The target is a bacterial single-stranded DNA-binding protein.

Target sequence: MASDNQITIVGNLTDDPELRYTANGAAVANFRVAYSTRIRDAAGNWTDGDTSFFTINCWRSLAENAAETLTRGSRVVVTGRLKQRSWENQEGEKRTVVEIEADDLGPSLKWATASVTKTSRSSSASSGGDWGAAVAAPVGASTDNEETPLDAG

Starting minibinder: SMNIEELMGKALNKFFEKNPDADEEKIDTFAFSALNYLEHMGLEGKSLKELKELVEEAARLMRMGVPEEEIEEFLEILKEVLEEDLRQ

Co-folded model of the target and the binder:
């Protein structure tokens, strides 16, 4: 766990993520995610209940990857830190704003499939050598022609 | 010392006094997204000039669909509130 106030939500993007860069070159992306509850109607059928919206902020490579991966309507799983702010207006009413600073996210696979392309910007890309630790094994001795890629570069 | 959350609340109140028809939820969301950006970048040790520059960048990055005219007015108000706080 990265911090207190960890939360996970699932929902659909209301618009494409907006990717922007700070003056120092750090990427930031924002978007909103709609979440609807499911309730039973009088006939016993499941239907949509209340809809909530969460503002999601992503930073650095996560922002770039989110903007490249997600579009309006995409279903996403987001985990991150809940940021809640409150203040009192002139009438003495307490107003509250809630956002999620994303730690990680991905497309929901409940109703869809996805292709994943690794990026080369992190040390996690270099851990592919652990997969190669078994490369000396005679696994390639199989000649079943299970590999049928064309040799195009 | 500076309590940026309290100053943001003051700025919001001043803004709504001048713009009673503004969309409260949209402006609140924008203002506190900007505050979260400011805290992400770090406020400690910054001069008034540097704080104003960070506020301008936050507004550019965290628009949240607020009309540009309203963003510009809110920025001027927040800069005034920051300036007043430092004089105390």
């Amino acid at each position: 766990m990265a911090s207190d106030n960890q939360i996970t939500i699932v929902g659909n993007l209301t618009d494409d993520p907006e990717l922007r860069y700070t003056a120092n070159g750090a990427a930031v992306a924002n978007f909103r995610v709609a979440y609807s509850t499911r309730i039973r109607d009088a006939a016993g059928n499941w239907t949509d209940g209340d809809t909530s919206f969460f503002t999601i902020n992503c930073w650095r490579s996560l922002a770039e990857n989110a903007a490249e991966t997600l579009t309006r309507g995409s279903r996403v799983v987001v985990t991150g830190r809940l940021k809640q702010r409150s203040w009192e207006n002139q009438e003495g009413e307490k107003r509250t704003v809630v956002e999620i600073e994303a730690d990680d996210l991905g497309p929901s696979l409940k109703w869809a499939t996805a292709s994943v392309t690794k990026t080369s910007r992190s040390s996690s890309a270099s851990s592919g050598g652990d997969w190669g630790a078994a490369v000396a094994a005679p696994v390639g001795a199989s000649t079943d022609n299970e590999e049928t890629p064309l040799d195009a570069g | 010392s500076m309590n940026i959350e309290e100053l943001m609340g003051k700025a919001l109140n001043k803004f709504f006094e001048k713009n009673p028809d503004a969309d409260e939820e949209k402006i609140d969301t924008f203002a506190f997204s900007a505050l979260n950006y400011l805290e992400h970048m770090g406020l400690e040790g910054k001069s008034l000039k540097e704080l104003k520059e960070l506020v301008e960048e936050a507004a550019r990055l965290m628009r949240m669909g607020v009309p540009e005219e309203e963003i510009e007015e809110f920025l001027e108000i927040l800069k005034e509130v920051l300036e007043e706080d430092l004089r105390q």

All structures and binding outcomes here were computed, and none has been checked by experiment.

The first mutant carried E57->I in the binder's third helix, where the glutamate had rested on target T22 and hydrogen-bonded to the backbone of A23. The swap was flagged as a predicted affinity loss and dropped. The mutant could not be placed reliably on the target, so its contacts were unknown, though an isoleucine side chain cannot supply that hydrogen bond.

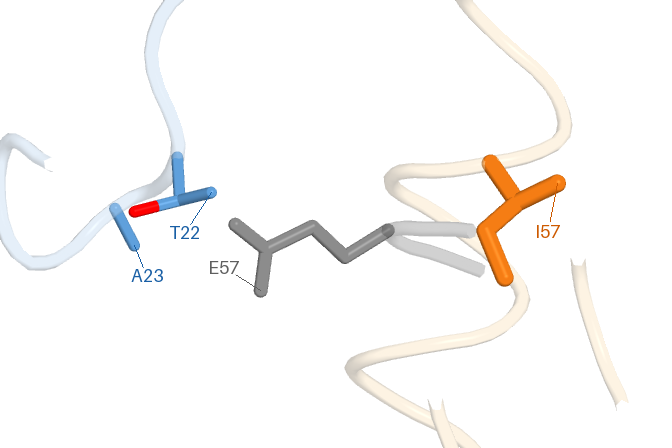
E57->I near target T22 and A23, overlaid on the earlier pose, with the old side chain gray, the new one orange and target residues blue. The close-ups each come from a single predicted structure, whose polar contacts are dashed; some don't hold up in repeat predictions, and the text doesn't count them.

Next came E24->P and H40->F, both in the second helix. Binder E24 had formed a salt bridge with target R95, while binder H40 had lain against W59 and hydrogen-bonded to E101. Predicted binding deteriorated versus the starting design, which was retained. Again no dependable pose emerged. Both swaps removed polar groups with partners on the target, so either could have been responsible.

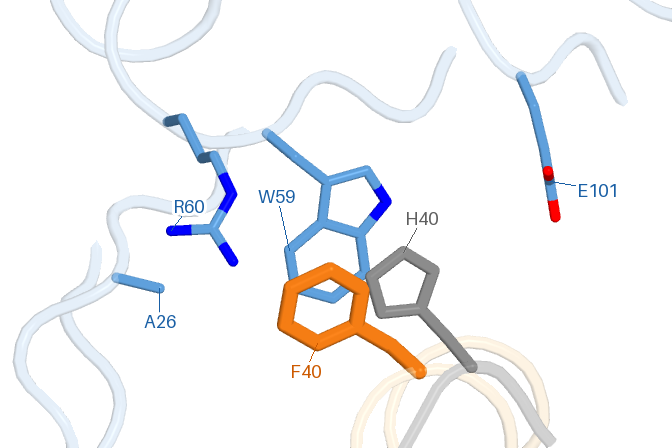
H40->F with target A26, W59, R60 and E101.

D28->S replaced a second-helix aspartate that had touched target W87 and paired with R95. With serine installed, the binder was predicted to be superior, and it became the working design. Serine gave up the salt bridge but stayed against W87. Binder N13 and E24 now also engaged that tryptophan, and binder E5 hydrogen-bonded to the backbone of target S86. A small, neutral residue probably let the helices settle around the indole ring better than a carboxylate had.

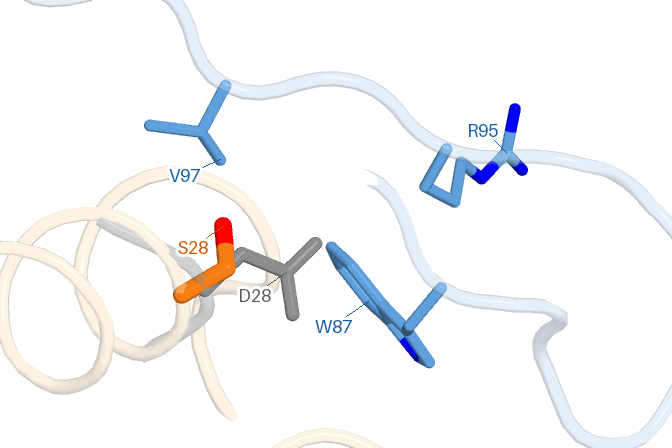
D28->S with target W87, R95 and V97.

N13->D and F16->M were tried together in the first helix. Binder N13 had hydrogen-bonded to target W87 and the E88 backbone and contacted N89 and Q90; binder F16 had only grazed W87 and Q90. The pair was flagged for a large predicted affinity loss and discarded. Aspartate stayed beside N89 and Q90 but lost the bonds to W87 and E88, and methionine found no lasting partner. Trading an amide donor for a negative charge near E88 may have hurt, although the swaps were not separated.

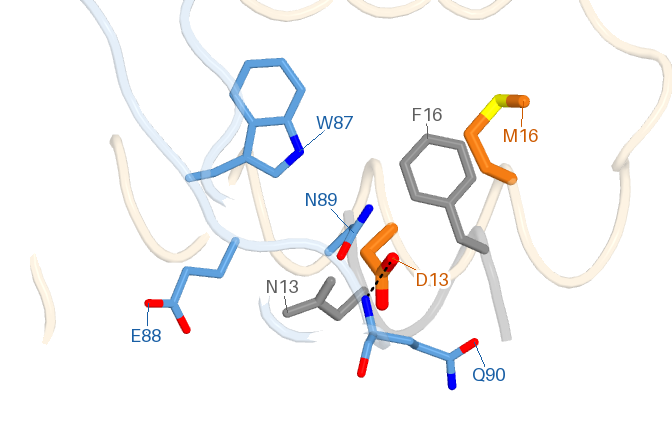
N13->D and F16->M with target W87, E88, N89 and Q90.

Another mutant combined F16->M with E57->H, replacing the ring that grazed target W87 and Q90 and the glutamate bonded to the A23 backbone. Modeled binding fell below that of the working design, which stood. Methionine only brushed Q90, histidine made no stable contact, and binder L61 came off target T22. As with isoleucine, removing the carboxylate may have loosened this end of the interface, though F16->M could have contributed.

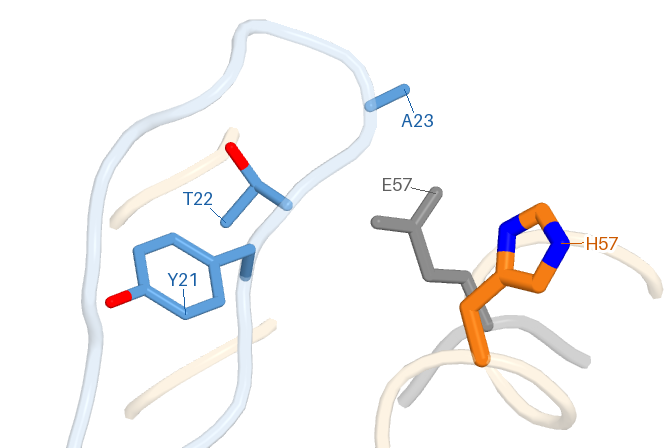
E57->H with target Y21, T22 and A23.

F32->N changed a second-helix phenylalanine that had sat against target R85, W87 and V97. With this swap the binder was predicted to be about equivalent, and it was not adopted. Asparagine kept those neighbors and added hydrogen bonds to R85, but the bonds from binder E5 to target S86 and from binder N13 to W87 disappeared. The polar gains and the losses around them apparently canceled.

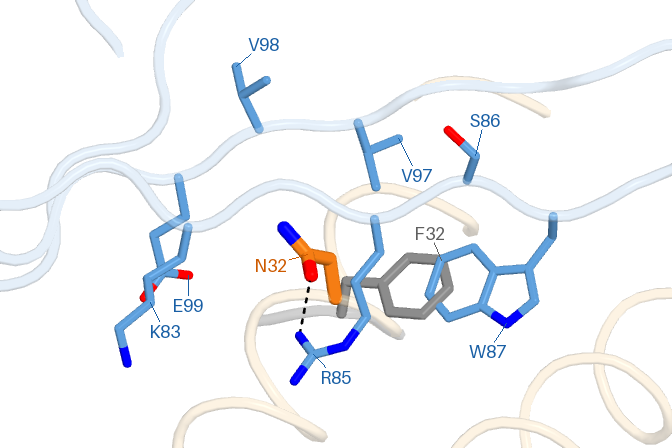
F32->N with target K83, R85, S86, W87, V97, V98 and E99.

E5->I and L61->V altered the first and third helices. Binder E5 had touched target R85 and bonded to the S86 backbone, and binder L61 had lain on R20 and T22. The pair was flagged as a likely no-op for predicted affinity and left behind. Isoleucine scarcely reached R85 or S86, while valine kept R20 and exchanged T22 for target V28. The glutamate's hydrogen bond seemed dispensable, unless the valine had compensated.

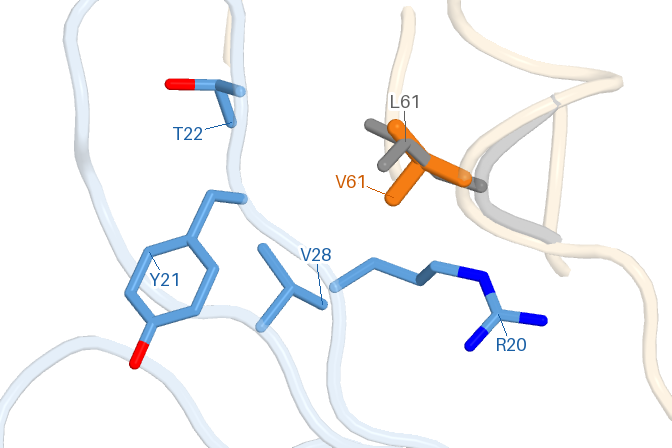
L61->V with target R20, Y21, T22 and V28.

E5->Y and E24->W put aromatic rings in place of two binder glutamates, the first touching target R85 and S86, the second touching W87 and salt-bridged to R95. Computed binding weakened, so the working design was unchanged. Tyrosine preserved the contacts at position 5. Tryptophan lay against W87 and R95 but could not form the salt bridge, and binder H40 lost its bond to target E101. Added bulk seemingly did not make up for those polar interactions.

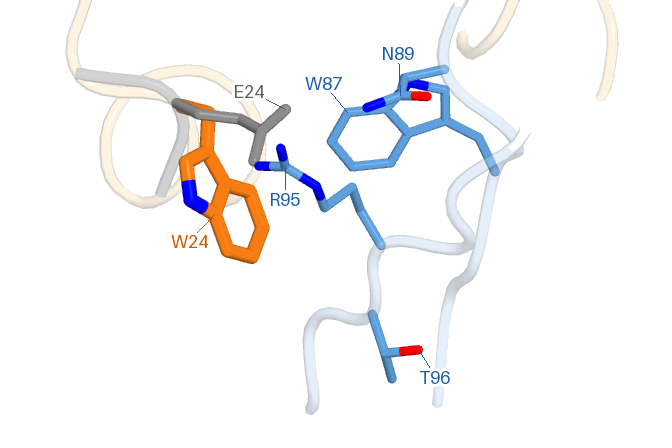
E24->W with target W87, N89, R95 and T96.

One mutant brought together E5->D, F16->Y, L35->A and L61->H. Binder E5 and L35 had both rested on target R85, with E5 also bonded to S86; F16 had skimmed W87 and Q90, and L61 had covered R20 and T22. The result was predicted to be an inferior binder and was set aside. Aspartate formed a salt bridge with R85, but alanine hardly reached it, tyrosine had no consistent contact, and histidine kept only R20. Thinner nonpolar packing may have outweighed new hydrogen bonds from binder N36 to target W59 and E101.

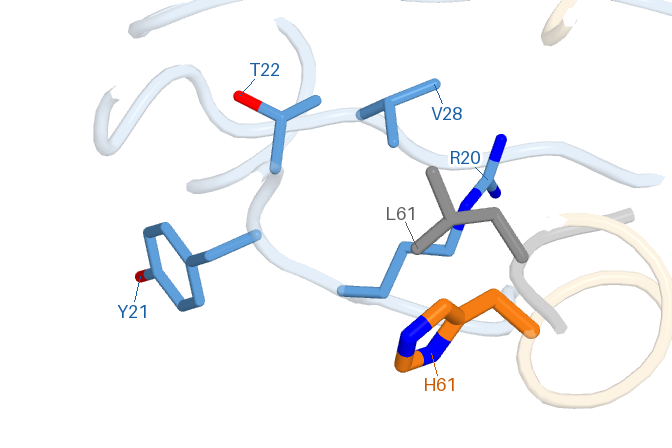
L61->H with target R20, Y21, T22 and V28.

M8->Y and Y37->F followed. Binder M8, in the first helix, had made no regular contact, whereas Y37, in the second, had leaned on target T22 and W59. The pair was flagged as a predicted affinity gain and entered the working design. The new tyrosine remained off the target, and phenylalanine kept the same partners. Binder H40 gained a hydrogen bond to target R60 and binder L61 reached Y21, while binder E39 lost a salt bridge with K83. Shedding the hydroxyl may have suited the patch by W59, but the contacts did not clearly explain the gain.

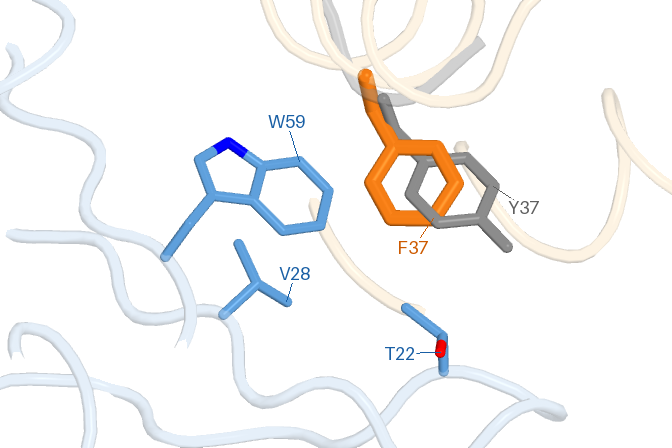
Y37->F with target T22, V28 and W59.

The next mutant carried E5->D, G9->P, T29->I and F32->N. Binder E5 had paired with target R85 and bonded to S86, G9 had grazed W87, T29 had grazed T55 and V97, and F32 had contacted R85, W87 and V97. Predicted binding improved over the working design, and all four swaps were carried forward.

Aspartate kept the R85 salt bridge, proline brushed S86 and W87, and isoleucine settled on V97. Asparagine hydrogen-bonded to R85 and the K83 backbone. Binder Y8 now lay along target R85, S86 and W87, although binder N13 lost several contacts. The smaller residue at 32 may have made room for the tyrosine. Since F32->N alone had been about neutral earlier, the benefit probably depended on the combination.

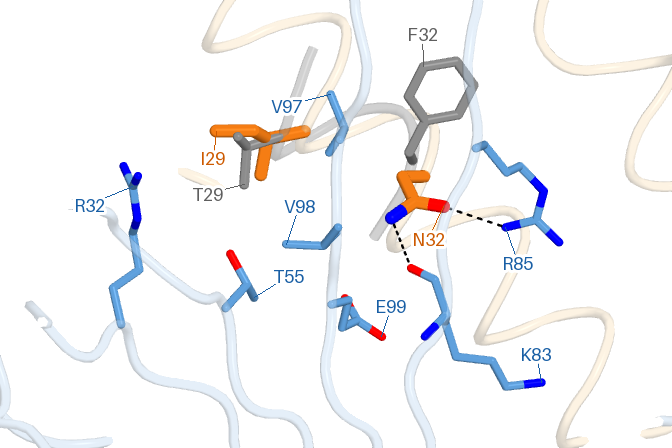
F32->N and T29->I with target R32, T55, K83, R85, V97, V98 and E99.

S28->G removed the binder side chain that rested on target W87. With glycine installed, the binder was expected to perform about equally, and serine was kept. Glycine only skimmed W87 and V97, and binder F16 slipped off W87. This suggested that the earlier gain at position 28 owed more to removing aspartate than to serine's hydroxyl.

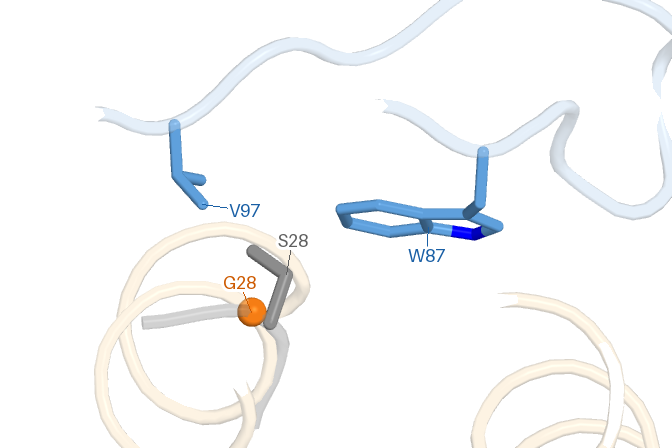
S28->G with target W87 and V97.

Y8->N, E25->K, N32->S and M62->S were then combined. Binder Y8 had covered target R85 through W87, and N32 had bonded to K83 and R85. Binder E25 had just reached target R32, and M62 had just reached target N30 and N57. The mutant was flagged for a large predicted affinity loss and rejected. Asparagine at 8 kept only glancing contact, serine at 32 touched only V97, and the other two new residues held no partner. Binder I29 also left V97. Stripping both packing and hydrogen bonds from the R85 strand was the likeliest cause.

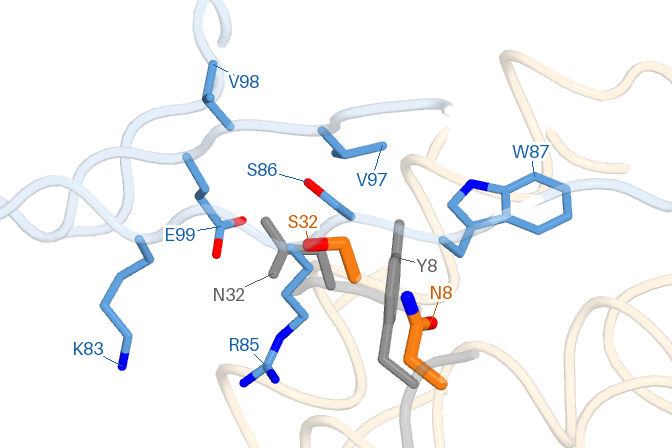
N32->S and Y8->N with target K83, R85, S86, W87, V97, V98 and E99.

M64->G removed a binder loop methionine that had lain on target N30 and T55. Modeled binding held roughly steady, and the working design kept methionine. Glycine made no persistent contact, while binder E57 moved against target A23 and binder R60 bonded to the Y21 backbone. The methionine either contributed little or was offset by these adjustments.

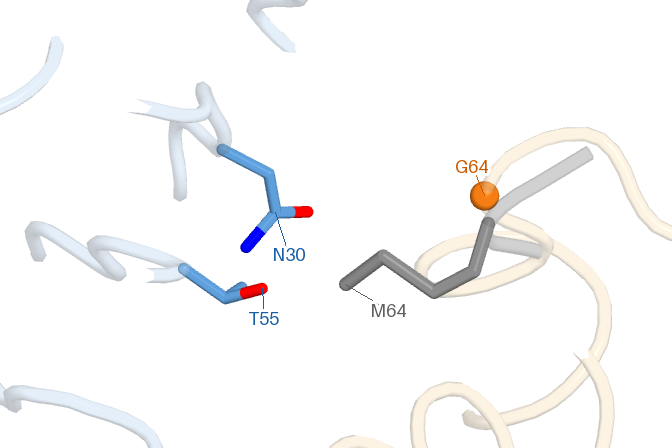
M64->G with target N30 and T55.

P9->Q, L35->F, E57->K and R63->M made up another mutant. Binder P9 had brushed target S86 and W87, L35 had rested on R85, E57 had held T22 and A23, and R63 had sat near the similarly charged R20. With these installed, the binder was predicted to be far inferior, and none was kept. Glutamine bonded to the target's E88 backbone, but phenylalanine only grazed R85, lysine and methionine had no steady partners, and binder Y8 lost S86. Any relief of charge repulsion was apparently outweighed. Losing E57 fitted the earlier results, though its share was not isolated.

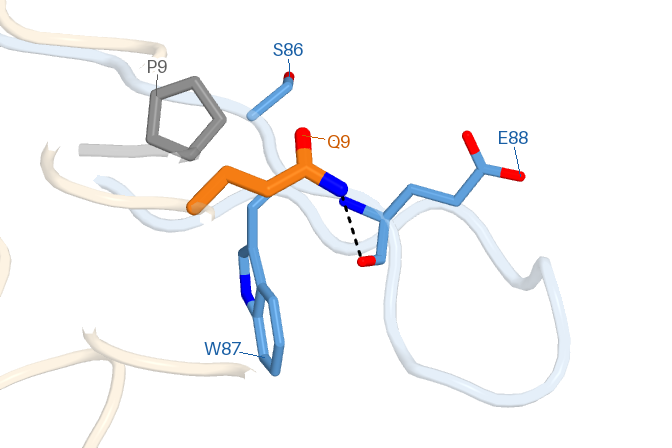
P9->Q with target S86, W87 and E88.

Y8->M, P9->G, I29->T and F37->Y restored four starting residues. Binder Y8 had lain along target R85 through W87, P9 had brushed S86 and W87, I29 had contacted V97, and F37 had touched T22 and W59. The reversions were flagged as a predicted affinity loss and not retained. Methionine reached R85, W87 and V97, but glycine and threonine made only light contact, and tyrosine kept W59 without T22. Binder S28 and L35 also lost their packing. The replaced residues seemed to support a snugger fit as a group.

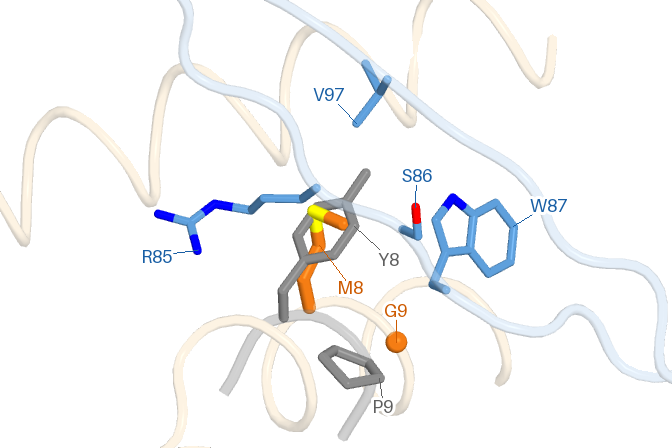
Y8->M and P9->G with target R85, S86, W87 and V97.

The best design overall carried E5->D, M8->Y, G9->P, D28->S, T29->I, F32->N and Y37->F. It had a confidently modeled interface and was predicted to bind far better than the start.

Final minibinder: SMNIDELYPKALNKFFEKNPDADEEKISIFANSALNFLEHMGLEGKSLKELKELVEEAARLMRMGVPEEEIEEFLEILKEVLEEDLRQ

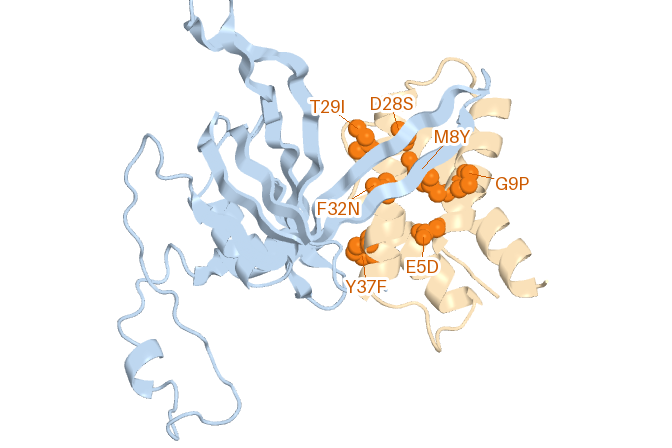
The final complex, with the target pale blue, the binder pale orange and side chains changed from the start as orange spheres.

The predictions favored close coverage of the target's strand residues R85, W87 and V97. On the binder, that meant a small, neutral residue at 28 and, as a set, tyrosine at 8, proline at 9, isoleucine at 29 and asparagine at 32. Around them, binder L12 and L35 supplied nonpolar packing, D5 and E39 paired with R85, S33 and N36 bonded to target E99, and E24 paired with R95.

Around target T22 and W59, the favored binder had phenylalanine at 37, histidine at 40 bonding to W59, R60 and E101, and glutamate at 57 holding the A23 backbone. Binder positions 5 and 64 appeared more forgiving.

The predictions argued against aspartate at binder position 28 and against replacing E57. More tentatively, since these swaps came in groups, they disfavored replacing E24, F16, L35 or H40, putting an acid at 13, and shrinking Y8 and N32 together.